Client: The target is an HP0495 family protein: MKKKTLNIPVEGCKPEISYPCLWQYKIIGTDRDSIIDAVMDLLPTTDHLLANSHTSSGGRYVSMNLELVVQSEEQRLSLYDQLVKNPVIKIVL

The starting minibinder is: MNPNLRVLEGMTFEEKKELLELILRELKEMIEKGPLSEENRRFARDHMVVYNDFARKHGLPPLQ

The predicted pose of the binder on its target:
């Protein structure tokens, strides 16, 4: 069989994240309280840390650190997607 | 296309400069300081390359 179409041949090249895993997101927007509210609505239980990070040089932007133990790649990617889609959040790192 | 780059593209020069400076600072901090998994840190390093390239293309100083 010369042609191999592997459904997940690159899964072995995936970054080899072993779950559960401590993950940090950096969340940037224009209003710290709005970011806090958005994260609390998304993660109503308290198994996360949300902390201030920085304010941009002109004061236009603020950043926060969201740290939590993610249980799966699905959770990690879903959280990223939900954060990025929230209109109060400009950037998710 | 990276959704963060799409946000940046829609901004004025001053907004773009200020936001990019913060992005690069935060990525540098993720790489250097956090109690992050190596995978999270590698993710941050890969993104740093993207945003430094964006800065160069828009005449903005890259992060040292």
């Amino acid at each position: 069989m010369k042609k191999k179409t592997l459904n997940i041949p690159v899964e072995g090249c995936k970054p080899e994240i072993s779950y559960p895993c401590l993950w940090q997101y950096k969340i940037i927007g224009t209003d710290r309280d709005s970011i806090i509210d958005a994260v609390m609505d998304l993660l109503p239980t308290t198994d996360h840390l949300l902390a201030n990070s920085h304010t941009s040089s002109g004061g236009r932007y603020v950043s926060m650190n969201l740290e939590l133990v993610v249980q799966s790649e699905e959770q990690r990617l879903s959280l990223y997607d939900q954060l990025v889609k929230n209109p109060v959040i400009k950037i998710v790192l | 296309m990276n959704p963060n780059l799409r946000v940046l593209e829609g901004m004025t020069f001053e907004e773009k400069k200020e936001l990019l400076e913060l992005i690069l600072r935060e990525l540098k901090e993720m790489i250097e300081k956090g109690p992050l998994s190596e995978e999270n840190r590698r993710f941050a390093r890969d993104h740093m390359v993207v945003y430094n390239d964006f800065a160069r293309k828009h005449g903005l100083p890259p992060l040292q």

Consultant: Every structure and every effect on binding discussed here is computed, not measured.

Client: The binder's Glu14 only grazes the target's Arg60. Does E14R leave predicted binding intact?

Consultant: Yes, essentially untouched. Arg14 also just brushes that arginine, probably too lightly for the charge reversal to matter. The starting design remains the parent, the best design so far, on which each mutant is built.

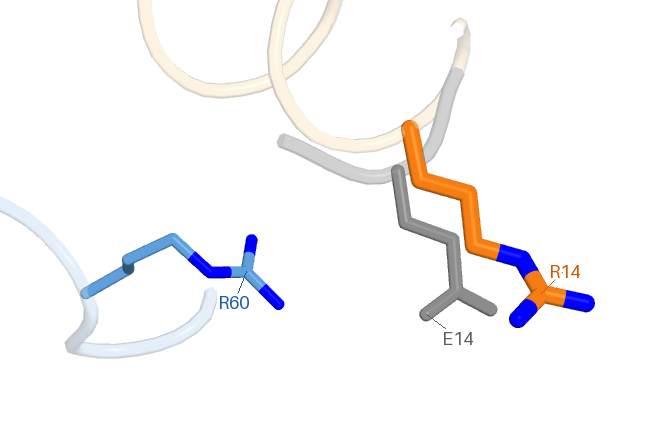
E14R beside target Arg60, with the old side chain in gray, the new one in orange and target residues in blue. Here and below, any dashes link polar atoms that lie close in one sampled model; the discussion ignores those that don't recur across predictions.

Client: Binder Val7 rests on target Ile91, while binder Arg41 has no steady partner. How does a mutant with V7I and R41S fare against the parent?

Consultant: It fares better in the predictions and becomes the parent. Ile7 reaches target Lys90 as well as Ile91, and Ser41 skims target Ile8. The pose shifts: the binder gains contacts with target Leu6, Trp23 and His54, while its own Pro3 and Asn4 lose theirs. Isoleucine's extra carbon may improve packing, but neither mutation can be credited alone.

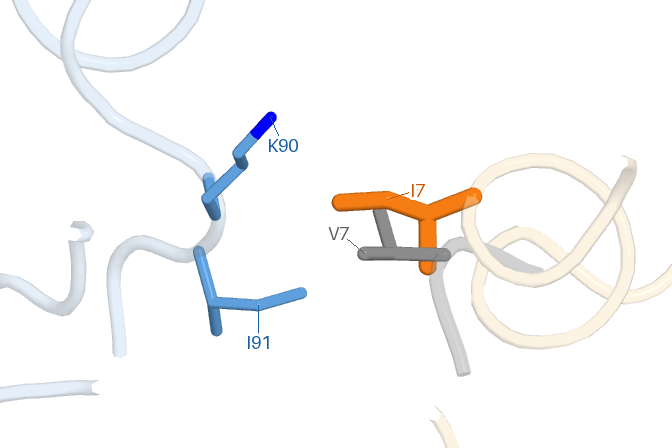
V7I with target Lys90 and Ile91.

Client: Binder Glu26 forms a salt bridge with target Lys26, hydrogen-bonds to Ser53 and Ser63, and touches His54. Binder Leu27 lies against target Leu6 and Leu93. True or false: with E26K and L27G, predicted binding about equals the parent's?

Consultant: False; it is predicted to be far worse, and no reliable pose emerges. Lysine could repel target Lys26, while glycine removes a hydrophobic side chain and may loosen the helix. Either or both could be responsible.

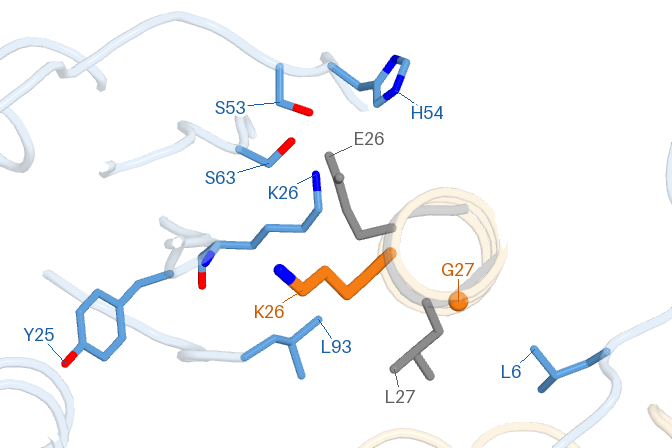
E26K and L27G laid onto the parent's pose, near target Leu6, Lys26, Ser53, His54, Ser63 and Leu93.

Client: Asn40, in the binder's third helix, sits against target Leu93. Does N40Y preserve binding?

Consultant: No, it is predicted to impair it. Tyr40 instead meets target Trp23 and hydrogen-bonds to Gln24. The binder shifts, trading several contacts and losing that of its Ile7 with target Lys90. The large ring may not fit the parent's arrangement.

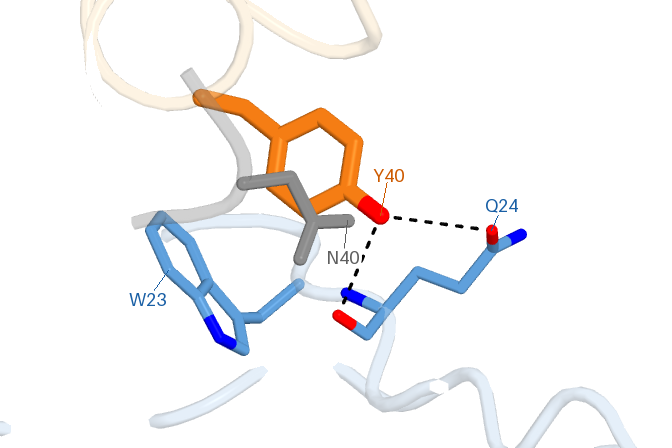
N40Y with target Trp23 and Gln24, the old binder laid onto the new pose.

Client: E26M replaces the binder glutamate that pairs with target Lys26, Ser53 and Ser63. How does this mutant compare with the parent?

Consultant: It is predicted to fare worse. Methionine lies against target Lys26, Ile28, Ser63 and Leu93, but the salt bridge and hydrogen bonds disappear, as does binder Glu29's bridge to that lysine. Hydrophobic contact seems a poor substitute for the carboxylate.

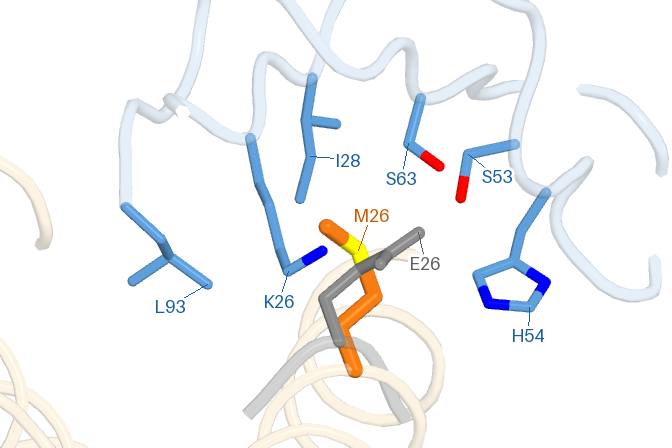
E26M among target Lys26, Ile28, Ser53, His54, Ser63 and Leu93.

Client: Binder Arg25 leans on target His54. Claim: the R25K mutant and the parent are expected to bind about equally. True or false?

Consultant: True. Lysine leans on the same histidine, so either long, positive side chain appears to serve. The parent keeps its arginine.

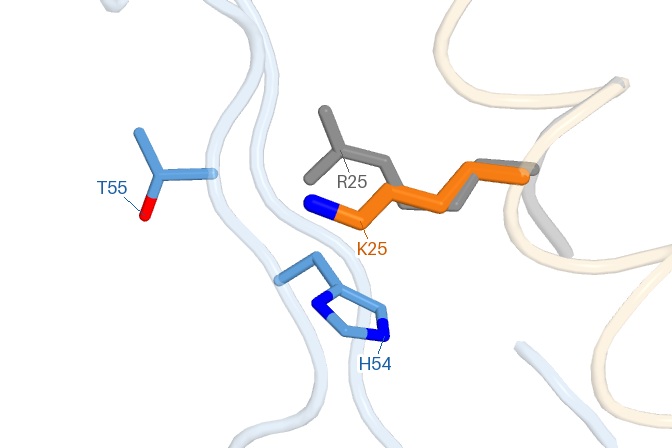
R25K beside target His54 and Thr55.

Client: Leu22, in the binder's second helix, touches target Ile28, His54, Ser56 and Tyr61. Does L22F leave binding intact?

Consultant: Yes, and it improves predicted binding, so L22F is carried forward. Phe22 keeps those partners and adds target Thr55, Val62 and Ser63. The broad, flat ring probably covers the target's strands more fully than leucine, outweighing losses nearby, such as binder Glu26's hydrogen bond to target Ser53.

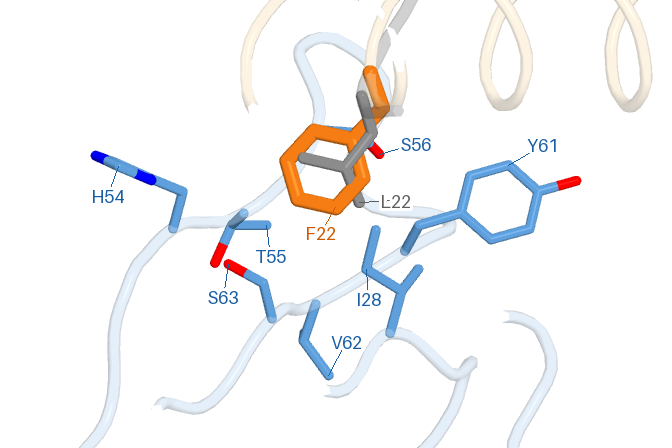
L22F with target Ile28, His54, Thr55, Ser56, Tyr61, Val62 and Ser63.

Client: Binder Glu26 now bridges to target Lys26 and hydrogen-bonds to His54 and Ser63. How does E26F fare?

Consultant: Worse than the parent, by prediction. The ring contacts target Lys26, Ile28, His54 and Ser63, but supplies neither salt bridge nor hydrogen bonds, and binder Met30 loses touch with that lysine. As with methionine, the likely cost is the missing acidic group.

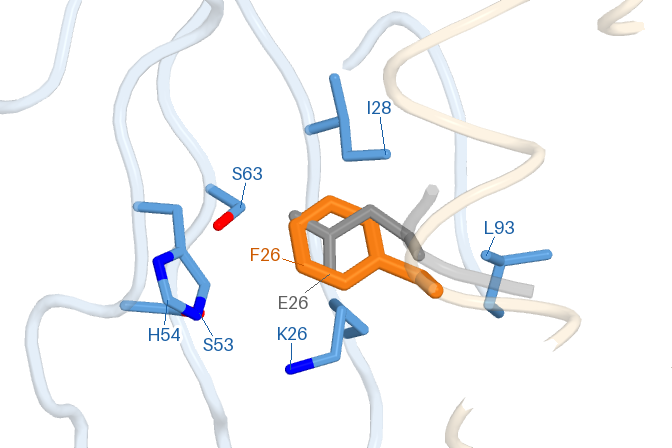
E26F among target Lys26, Ile28, Ser53, His54, Ser63 and Leu93.

Client: Asn4, in the binder's first helix, has no lasting target contact in this parent. Is it true that N4Q leaves predicted binding about the same?

Consultant: False; the mutant is predicted to bind better and becomes the parent. Gln4 hydrogen-bonds to target Tyr80 and the backbone of Val92, and nestles against Val84 and Ile91. One more methylene apparently brings the amide within reach of these partners.

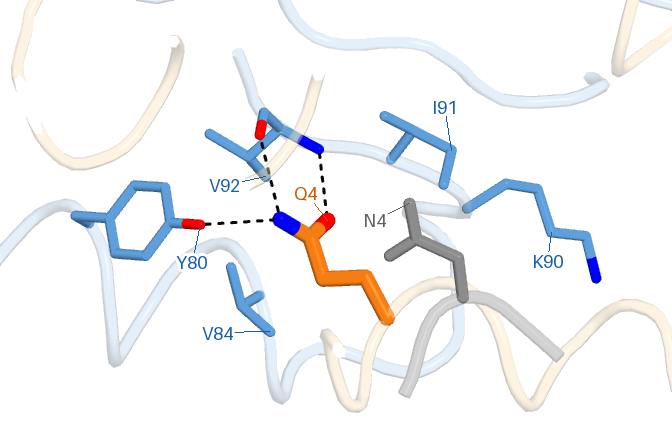
N4Q with target Tyr80, Val84, Lys90, Ile91 and Val92, the old binder laid onto the new pose.

Client: Binder His58, late in the third helix, makes no steady contact with the target. Does binding hold up with H58N?

Consultant: Yes, predicted binding is essentially unchanged. Asn58 finds no partner either, which probably explains it. The mutation is not kept.

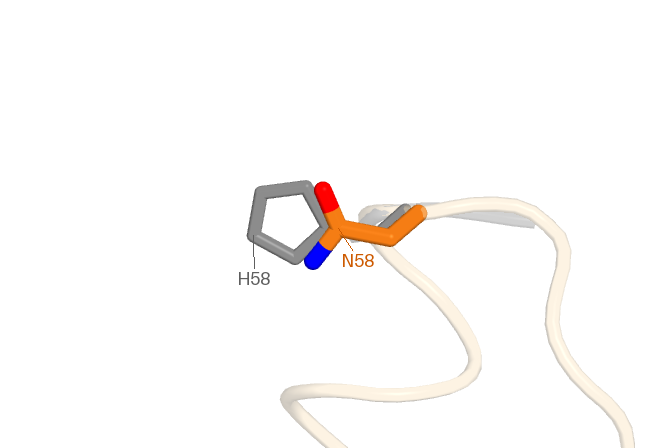
H58N, with no target residue close enough to draw.

Client: Binder Ile31 touches target Leu6. Could you describe briefly how I31R compares with the parent?

Consultant: It is predicted to fare about equally, so the parent stands. Arg31 has no stable partner, and binder Leu24 and Leu27 also let go of target Leu6. Contact with that loop may be worth little, or a hydrogen bond gained between binder Glu26 and target His54 may compensate.

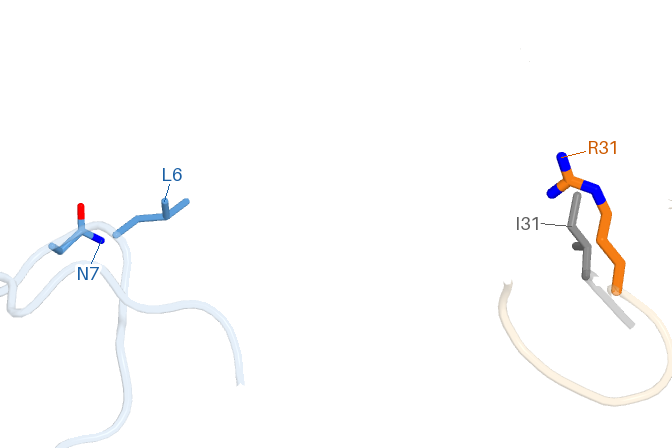
I31R near target Leu6 and Asn7.

Client: Binder Asn40 touches target Leu93, and binder Arg45 lies along target Ile8 and Glu11 while hydrogen-bonding to Pro9's backbone. Claim: N40L with R45I about matches the parent in predicted binding. True or false?

Consultant: True, and neither is kept. Leu40 still meets target Leu93, whereas Ile45 only grazes target Ile8. Gains elsewhere, including binder Leu36 against target Pro9, may offset the losses, but the two mutations' effects cannot be separated.

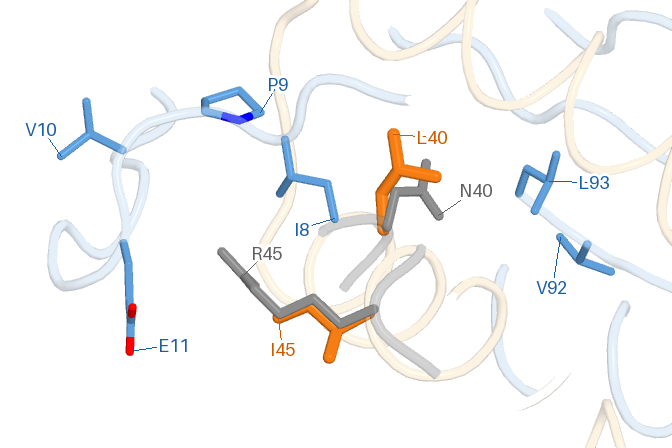
N40L and R45I with target Ile8, Pro9, Val10, Glu11, Val92 and Leu93.

Client: Binder Lys17, in the second helix, has no regular target partner. Does K17R leave binding intact?

Consultant: Yes, it is computed to be much the same. Arginine keeps the charge and likewise holds nothing on the target, so the parent stays.

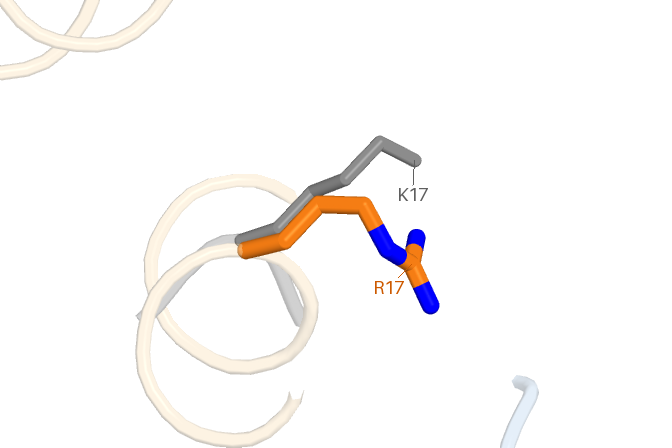
K17R, with no target residue near enough to show.

Client: Binder Glu21 forms a salt bridge with target Lys4, and binder Phe22 covers the patch around target Ile28 and Tyr61. How do E21L and F22W fare together?

Consultant: Far worse than the parent, the predictions say. Leu21 loses the bridge. Trp22 keeps the ring's partners except target Val62, but binder Arg25 and Glu26 lose contact with target His54. Tryptophan may be too bulky here, though the lost charge could also be to blame.

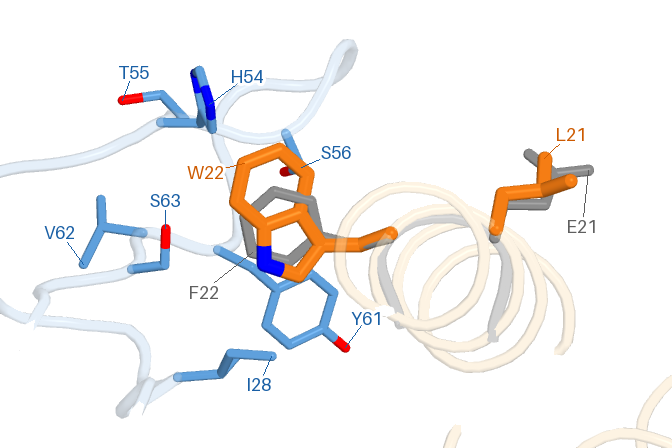
F22W and E21L with target Ile28, His54, Thr55, Ser56, Tyr61, Val62 and Ser63.

Client: Binder Ile23 sits on target Ile91. True or false: the I23Y mutant is expected to bind about as well as the parent?

Consultant: False; its predicted binding is far worse. Tyr23 meets target Leu93 instead and the pose shifts, parting binder Ile7 from target Ile91, and binder Leu24 and Leu27 from target Leu6. The space probably suits a compact aliphatic side chain better than a long, polar-tipped ring.

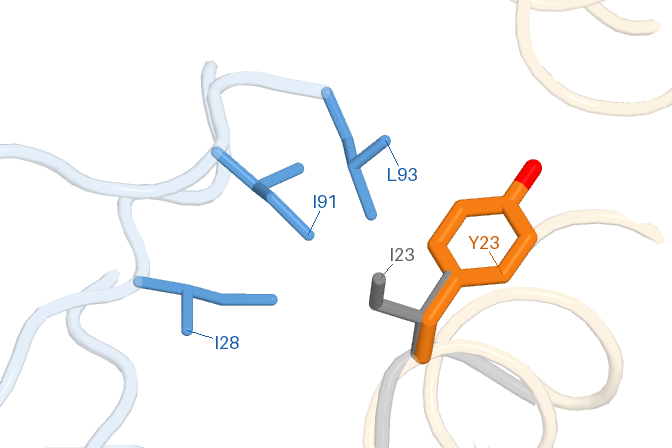
I23Y with target Ile28, Ile91 and Leu93.

Client: Binder Leu24 contacts target Leu6. Is binding preserved with L24F?

Consultant: Yes, modelled binding hardly moves, and the parent is retained. Phe24 has no steady contact, and binder Arg25 releases target His54 while binder Glu26 gains a hydrogen bond to it. This again suggests that an individual contact with target Leu6 is dispensable.

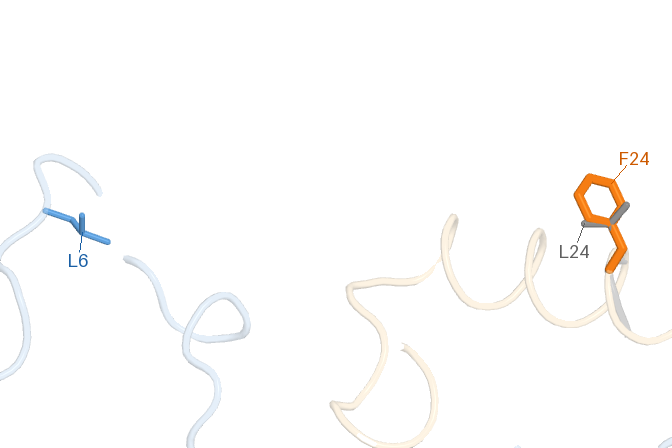
L24F beside target Leu6.

Client: Binder Lys16 does not consistently touch the target. How does K16R fare against the parent?

Consultant: About equally in the predictions, so it is not adopted. Arg16 gains no partner. A salt bridge between binder Glu38 and target Lys14 disappears, apparently at little cost.

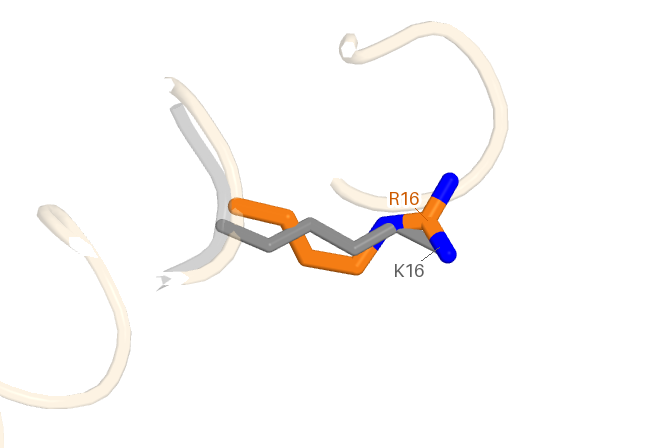
K16R, with no target residue within drawing distance.

Client: Binder Ala55, in the third helix, has no steady target contact. Claim: A55V leaves predicted binding about equal. True or false?

Consultant: True, and the parent stays. Val55 does not engage the target either. Some contacts with target His54 and Leu6 change elsewhere, for no reason evident at this position.

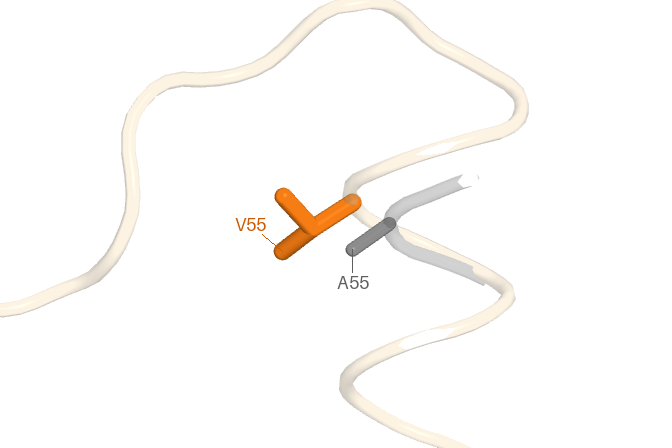
A55V, with no target residue close enough to appear.

Client: Which design is best overall?

Consultant: The one carrying N4Q, V7I, L22F and R41S, predicted to bind far better than the start: MNPQLRILEGMTFEEKKELLEFILRELKEMIEKGPLSEENSRFARDHMVVYNDFARKHGLPPLQ

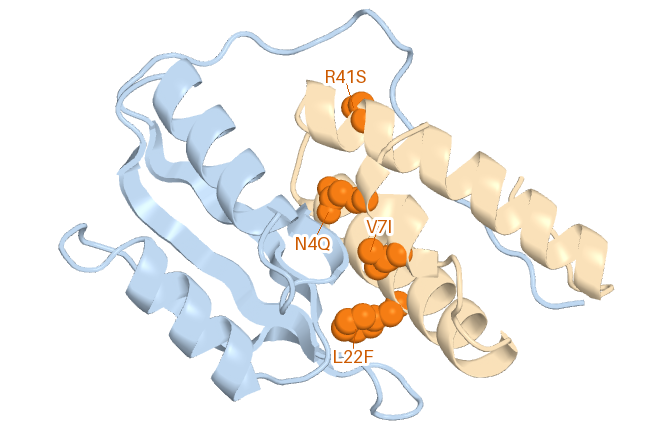
The final complex, with the target in pale blue, the binder in pale orange and side chains that differ from the start as orange spheres.

Client: What does this target want from a binder?

Consultant: The predictions favor a helix laid across the target's strands, with phenylalanine at binder position 22 over target Ile28 and Tyr61, a compact hydrophobic residue such as isoleucine at 23 against target Ile91, and glutamate at 26 facing target Lys26 and Ser63. In the first helix, they favor glutamine at 4, reaching target Tyr80 and Val92. Isoleucine at 7 may help, though it only appears together with Ser41. Binder Glu18 also bonds to the target loop from Ser56 to Arg60, but no mutant tests its importance.

They disfavor replacing binder Glu26 with a hydrophobic residue, placing tyrosine at 23 or 40, and combining E26K with L27G or E21L with F22W. The substitutions tried at binder positions with little target contact, namely 14, 16, 17, 55 and 58, offer no clear predicted gain.